User: The target is an archaeal protein with a putative pyridoxamine 5'-phosphate oxidase domain, and the binder is a 63-residue minibinder.

Target: MTVNLTDRMKAWIEAMGCHLCVATPEGVPFVVLGRYAEVTGNGEVAFALAQDEAKVIAPVLSENPRVAFGVSRQGGIRAAYQFKGTGELLRSGQAFDAVSGRAREEKGIDTAAVLLVRLTELYCTKPGYEAGQRLDGMPPEELDAWERQRWKDVPRKRD

Starting design: SLFNEEINVNEISDDELFDLSALYKYAVRHGDTESAAEGKALLDEVAEKFGDDPIVVEVLKNL

Modelled complex:
Amino acid sequence: MTVNLTDRMKAWIEAMGCHLCVATPEGVPFVVLGRYAEVTGNGEVAFALAQDEAKVIAPVLSENPRVAFGVSRQGGIRAAYQFKGTGELLRSGQAFDAVSGRAREEKGIDTAAVLLVRLTELYCTKPGYEAGQRLDGMPPEELDAWERQRWKDVPRKRD
Amino acid sequence: SLFNEEINVNEISDDELFDLSALYKYAVRHGDTESAAEGKALLDEVAEKFGDDPIVVEVLKNL
């Protein structure tokens, strides 16, 4: 099943670093910052990880491939979305070379591994009664309309 | 284009400003030249009208 993403979700993922959350099978959590993120289509997100980030995350992923991350922003909006999926670490090959090359060009990152996350779940995390609502499985047009309705109530600052 | 709703720059909220900047950067990265030009024009208007606002300064600095 493909998790559909709105253009806003994609733009937010790529505009900010995302804290990548993983856990051992026993539930011990670890967090690293994915400074470079790229939405690669078909509900996939690629993160270019430097050696320090890859060193923390690789042993955990070898035991449990589950990954979570969210988008948050400074200013007037709380984190609005949480993404969950399964991660695979790439250390070589065409996909690794392409993502690592772009990460070097855009962010100056020396990539040790590319974390490829195939999304399986999408949640609203905007504060309020809708927090925790599942959004995965929603058709693209319905998801766009749902998102647009939620943004109509954003307070205006510069009346 | 990525800007499927008209943005009123005169009434732009901080949330809308962040969203505008993110969509603009996404359009640039992915070669959507029409959306990038539209976003740039809107960001230029924001700079003209609110260029002394610290939040606007920070957003424009990080484009």
């Amino acid at each position: 099943m493909t998790v559909n993403l709105t253009d806003r979700m994609k733009a937010w993922i790529e505009a900010m670093g995302c804290h990548l959350c993983v856990a051992t099978p026993e539930g011990v959590p670890f967090v690293v910052l994915g400074r470079y993120a790229e939405v690669t289509g078909n509900g996939e997100v690629a993160f270019a990880l430097a050696q320090d980030e890859a060193k923390v995350i690789a042993p955990v992923l070898s035991e449990n491939p589950r990954v979570a991350f969210g988008v948050s922003r400074q200013g007037g909006i709380r984190a609005a979305y949480q993404f969950k999926g399964t991660g695979e670490l790439l250390r070589s090959g065409q996909a690794f070379d392409a993502v690592s090359g772009r990460a070097r060009e855009e962010k100056g990152i020396d990539t040790a591994a590319v974390l490829l996350v195939r999304l399986t779940e999408l949640y609203c995390t905007k504060p309020g009664y809708e927090a925790g609502q599942r959004l995965d499985g929603m058709p693209p047009e319905e998801l766009d309309a749902w998102e647009r309705q939620r943004w109509k109530d954003v307070p205006r600052k510069r009346d | 284009s990525l800007f499927n709703e008209e943005i009123n720059v005169n009434e732009i909220s901080d949330d809308e400003l962040f969203d505008l900047s993110a969509l603009y950067k996404y359009a640039v990265r992915h070669g959507d030249t029409e959306s990038a030009a539209e976003g740039k024009a809107l960001l230029d208007e924001v700079a003209e009208k609110f260029g002394d606002d610290p939040i606007v300064v920070e957003v424009l600095k990080n484009l």

How does the binder sit?

Advisor: Mainly through its first helix. Binder F18 rests against target W12, M16 and R73, while A22, L23 and Y26 line the target helix around A11. Binder R29 and H30 meet target E14, and binder E5, D14, D15 and D19 pair with target arginines. The structures and binding effects are all predictions, not measurements, and may be mistaken.

User: What does E16D/D19I do in the first helix?

Advisor: This candidate ranks lower than the start. Isoleucine still touches target R8 and W12 but cannot make the aspartate's salt bridge and hydrogen bond to them. Binder D16 only grazes target W151, and binder D15 loses target R73. The lost polar contacts are a plausible cause, though neither mutation is isolated.

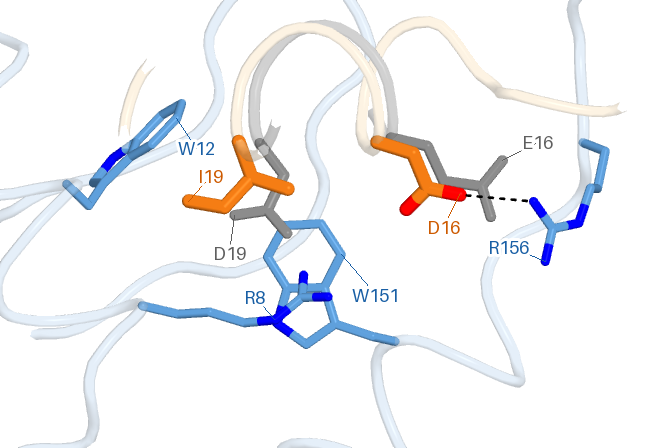
E16D/D19I near target R8, W12, W151 and R156, with old side chains gray, new ones orange and target residues blue. Each close-up shows one of several predicted models, with close polar atoms joined by dashes; the text counts only contacts that most of the models share.

User: And E5D, in the N-terminal loop?

Advisor: It scores about level, so the start stays. The shorter acid lies less against target R148 but keeps the salt bridge, suggesting that charge matters more than length.

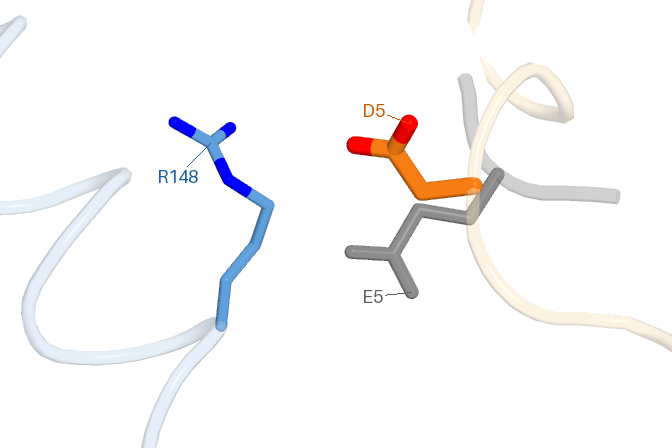
E5D beside target R148.

User: What about F18W/H30R?

Advisor: It comes out far behind in the prediction. No reliable pose emerges, so the new contacts are unknown. Tryptophan may crowd the site between target W12, M16 and R73, or arginine may fail to replace histidine's hydrogen bond to target E14.

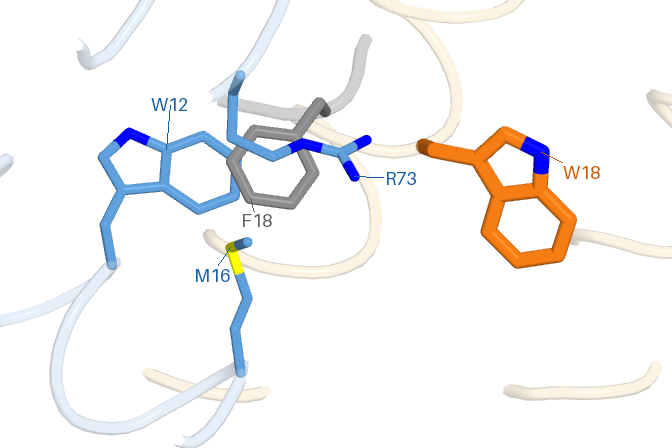
F18W with target W12, M16 and R73.

User: How does L2Y fare?

Advisor: The ranking hardly moves, and leucine stays. It rests against target D7, which tyrosine only brushes, so this loop contact seems to count for little.

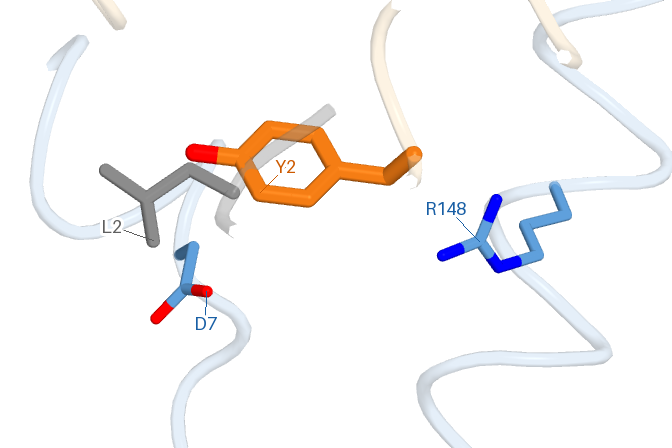
L2Y near target D7 and R148, with the old binder laid onto the new pose.

User: What happens with D14S, at the start of the first helix?

Advisor: It is predicted to strengthen binding and becomes the best design so far. Serine gives up a salt bridge to target R158 and only skims target R73 and K157. These contacts don't explain the gain.

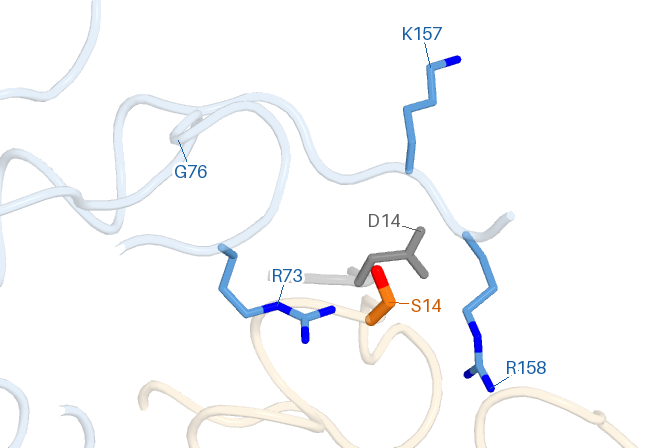
D14S with target R73, G76, K157 and R158.

User: And adding E6M in the loop?

Advisor: That scores below the D14S design. Glutamate has no lasting contact, whereas methionine reaches target R8 and W151. But binder D19 trades its salt bridge with target R8 for one with R73, and binder F18 leaves target W12. The new contact may come at the expense of better ones.

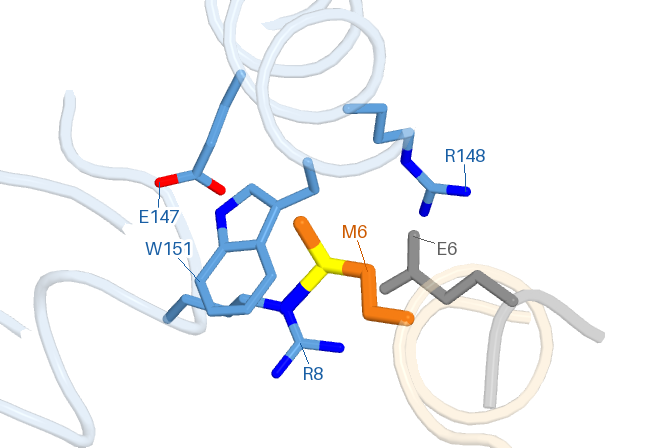
E6M among target R8, E147, R148 and W151.

User: What does L23M do?

Advisor: It ranks higher and joins D14S in the best design so far. Methionine keeps leucine's contacts with target D7 and A11 and also reaches R8, perhaps because it is longer and more flexible. A backbone hydrogen bond from binder E11 to target R156 is lost.

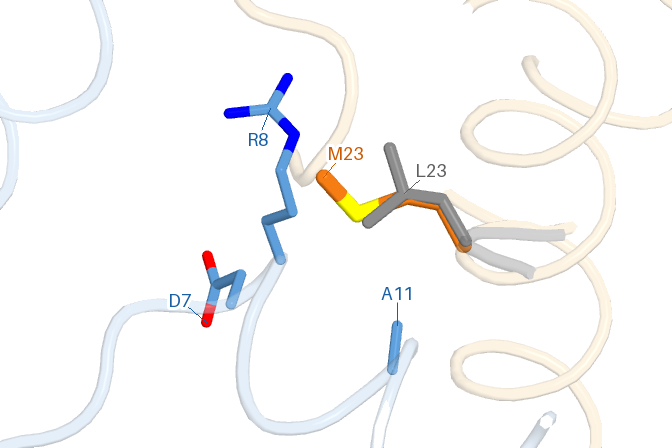
L23M against target D7, R8 and A11.

User: What about N4K/M23K?

Advisor: The pair comes out ahead in the prediction, and both carry forward. Where asparagine only grazes target R148, binder K4 forms a salt bridge with target D7, and binder E5 gains contact with target W151. Binder K23 lies against target R8 despite their like charges. The new bridge may outweigh that repulsion, but the mutations' effects can't be separated.

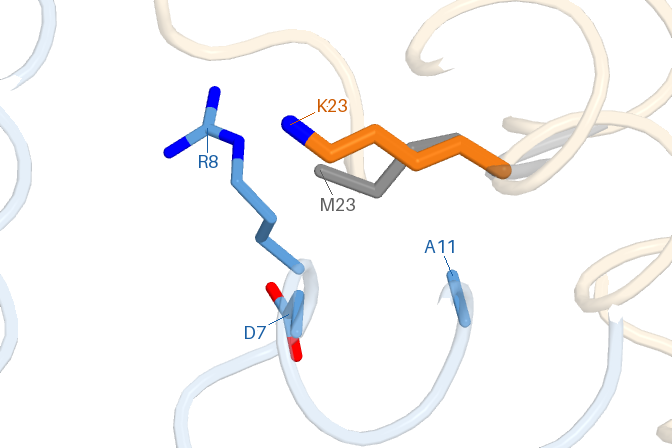
M23K with target D7, R8 and A11.

User: And K4H?

Advisor: It scores much the same, so lysine stays. Histidine replaces the salt bridge to target D7 with a hydrogen bond, so either polar link seems to serve.

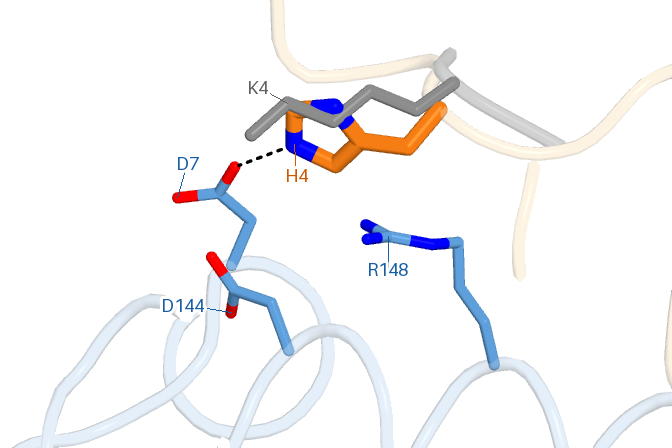
K4H near target D7, D144 and R148.

User: How does D19E compare?

Advisor: It is predicted to weaken binding. Glutamate keeps the salt bridge to target R8 but loses target W12, hydrogen bond included. Binder S14 also loses its hydrogen bond to target R73, and binder E16 switches from target R78 to R156. Aspartate's shorter reach seems to suit R8 and W12 together.

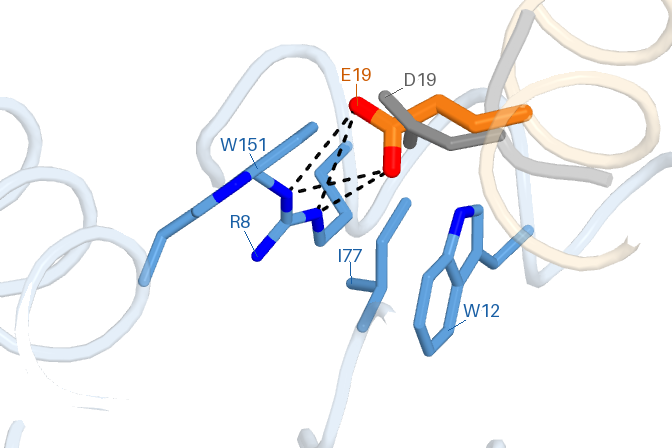
D19E with target R8, W12, I77 and W151.

User: What does E5D do on the current design?

Advisor: It ranks about level, and glutamate stays. Aspartate gives up close contact with target R148 and W151 but forms salt bridges with both R8 and R148. Either acid appears to suit this basic patch.

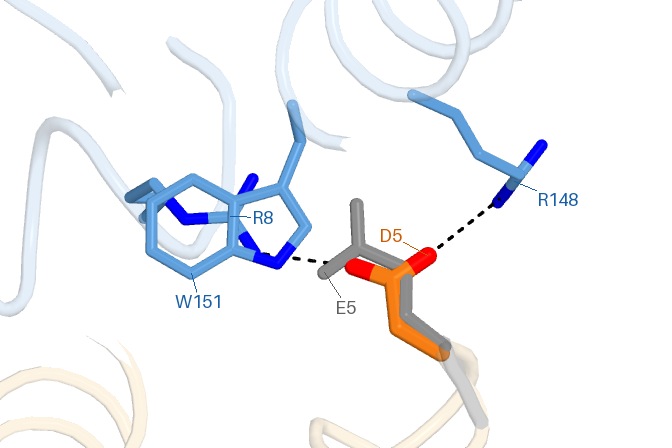
E5D near target R8, R148 and W151.

User: And A22G/R29N in the first helix?

Advisor: It scores far below the best design so far, and its placement is too uncertain to read. Glycine removes the methyl against target A11 and tends to loosen helices. Asparagine lacks the charge and reach with which binder R29 bridges target E14 and E106 and hydrogen-bonds to the backbone of target A37. Either loss could be responsible.

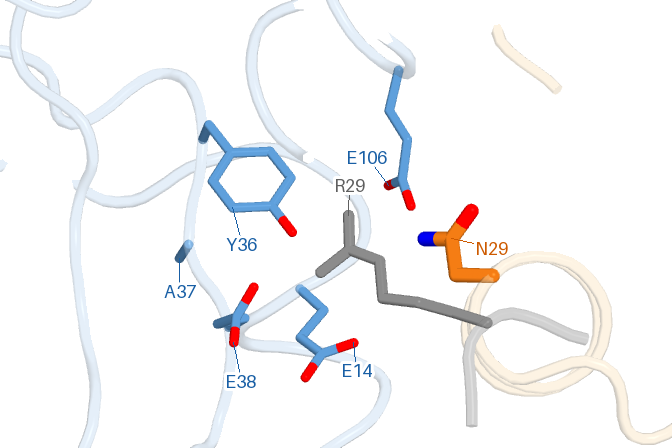
R29N with target E14, Y36, A37, E38 and E106.

User: What about D15E?

Advisor: The prediction is essentially unchanged, so aspartate stays. Glutamate adds contact with target W12 and I77 and hydrogen bonds involving target Q74, R78 and A79. Losing the salt bridge to target R73, along with binder S14's hydrogen bond to it, may offset those gains.

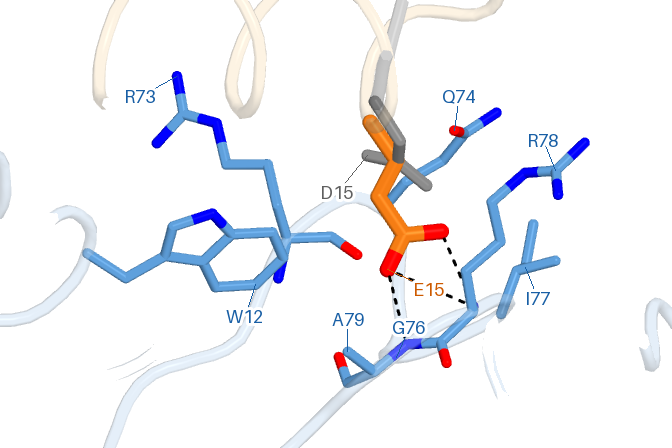
D15E among target W12, R73, Q74, I77, R78 and A79.

User: How does Y26Q fare?

Advisor: It ranks far lower. Glutamine touches the same target residues, K10, A11 and E14, so the contacts alone don't explain the drop. The broad aromatic ring probably covers this helix face better than a narrow polar chain.

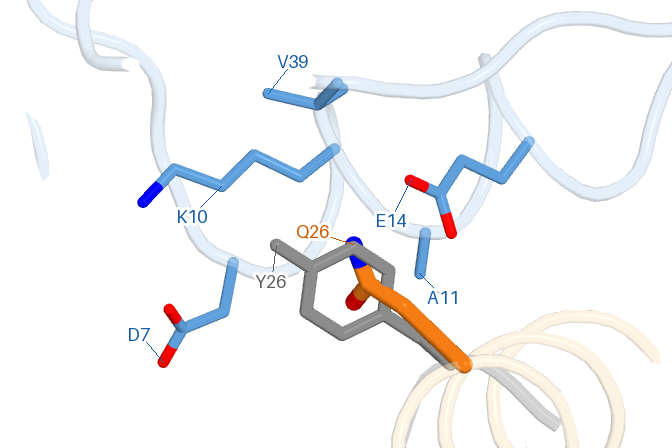
Y26Q against target K10, A11 and E14.

User: And V9S/K23F?

Advisor: This candidate falls far behind in the prediction. Serine adds a hydrogen bond to target R156 where valine has no lasting contact. Phenylalanine touches target D7 instead of R8, while binder L2 loses D7 and binder E5 loses its bridge to R8. The rigid ring may displace the loop, but V9S could too.

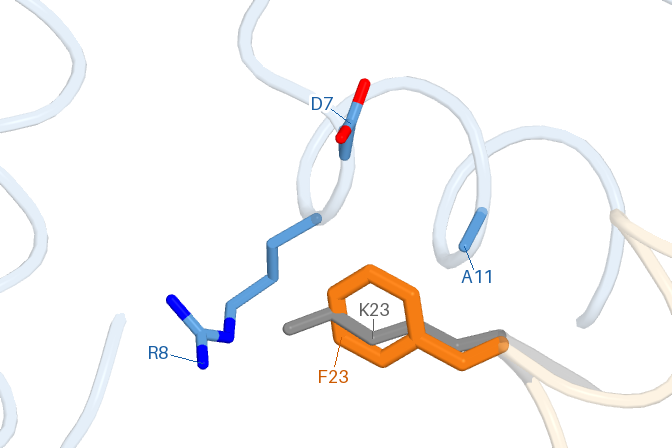
K23F near target D7, R8 and A11.

User: What does K4N/D15W do?

Advisor: It scores below the best design so far. Asparagine drops the salt bridge to target D7. Tryptophan leaves target R73, Q74 and R78 for R8, W151 and V154, giving up the aspartate's salt bridge. Either lost charge pair could contribute.

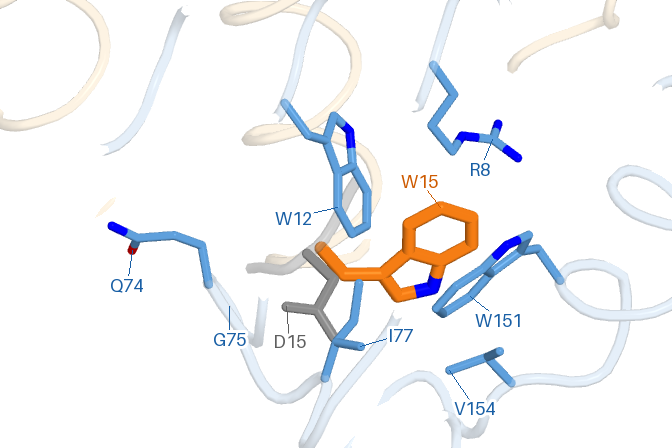
D15W with target R8, W12, Q74, W151 and V154.

User: Which design is best overall?

Advisor: The one carrying N4K/D14S/L23K, which ranks far higher than the start and has a confidently predicted interface.

Final design: SLFKEEINVNEISSDELFDLSAKYKYAVRHGDTESAAEGKALLDEVAEKFGDDPIVVEVLKNL

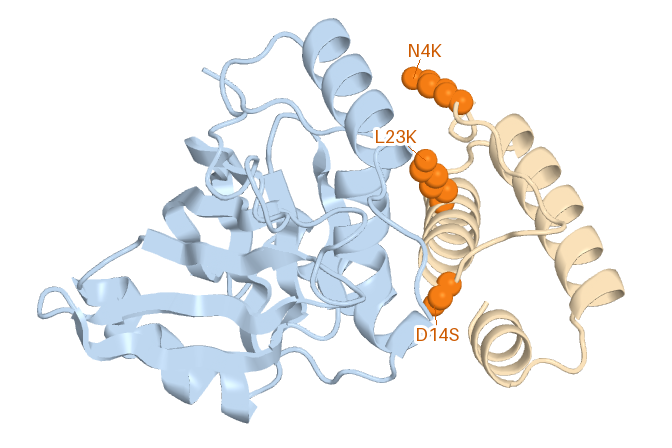
The whole final complex, with the target pale blue, the binder pale orange and side chains that differ from the start as orange spheres.

User: What does this target want from a binder?

Advisor: The predictions favor a helix with aromatic Y26 over target K10, A11 and E14, and short, acidic D19 meeting target R8 and W12. They also favor keeping binder F18 against target W12 and M16, A22 against A11, and R29 and H30 at E14, though these four are changed only in pairs.

Binder position 14 prefers serine to aspartate, and positions 5 and 15 accept either acid. Position 4 suits lysine or histidine facing target D7. Position 23 seems to suit a long, flexible chain beside target R8: methionine, or lysine when accompanied by K4.

The predictions argue against glutamine at 26, glutamate at 19 and methionine at 6. Larger aromatics at 15, 18 or 23 also warrant caution, though each comes with a second mutation. Extra contacts are not favored when they disturb the polar links to target R8, W12 and R73.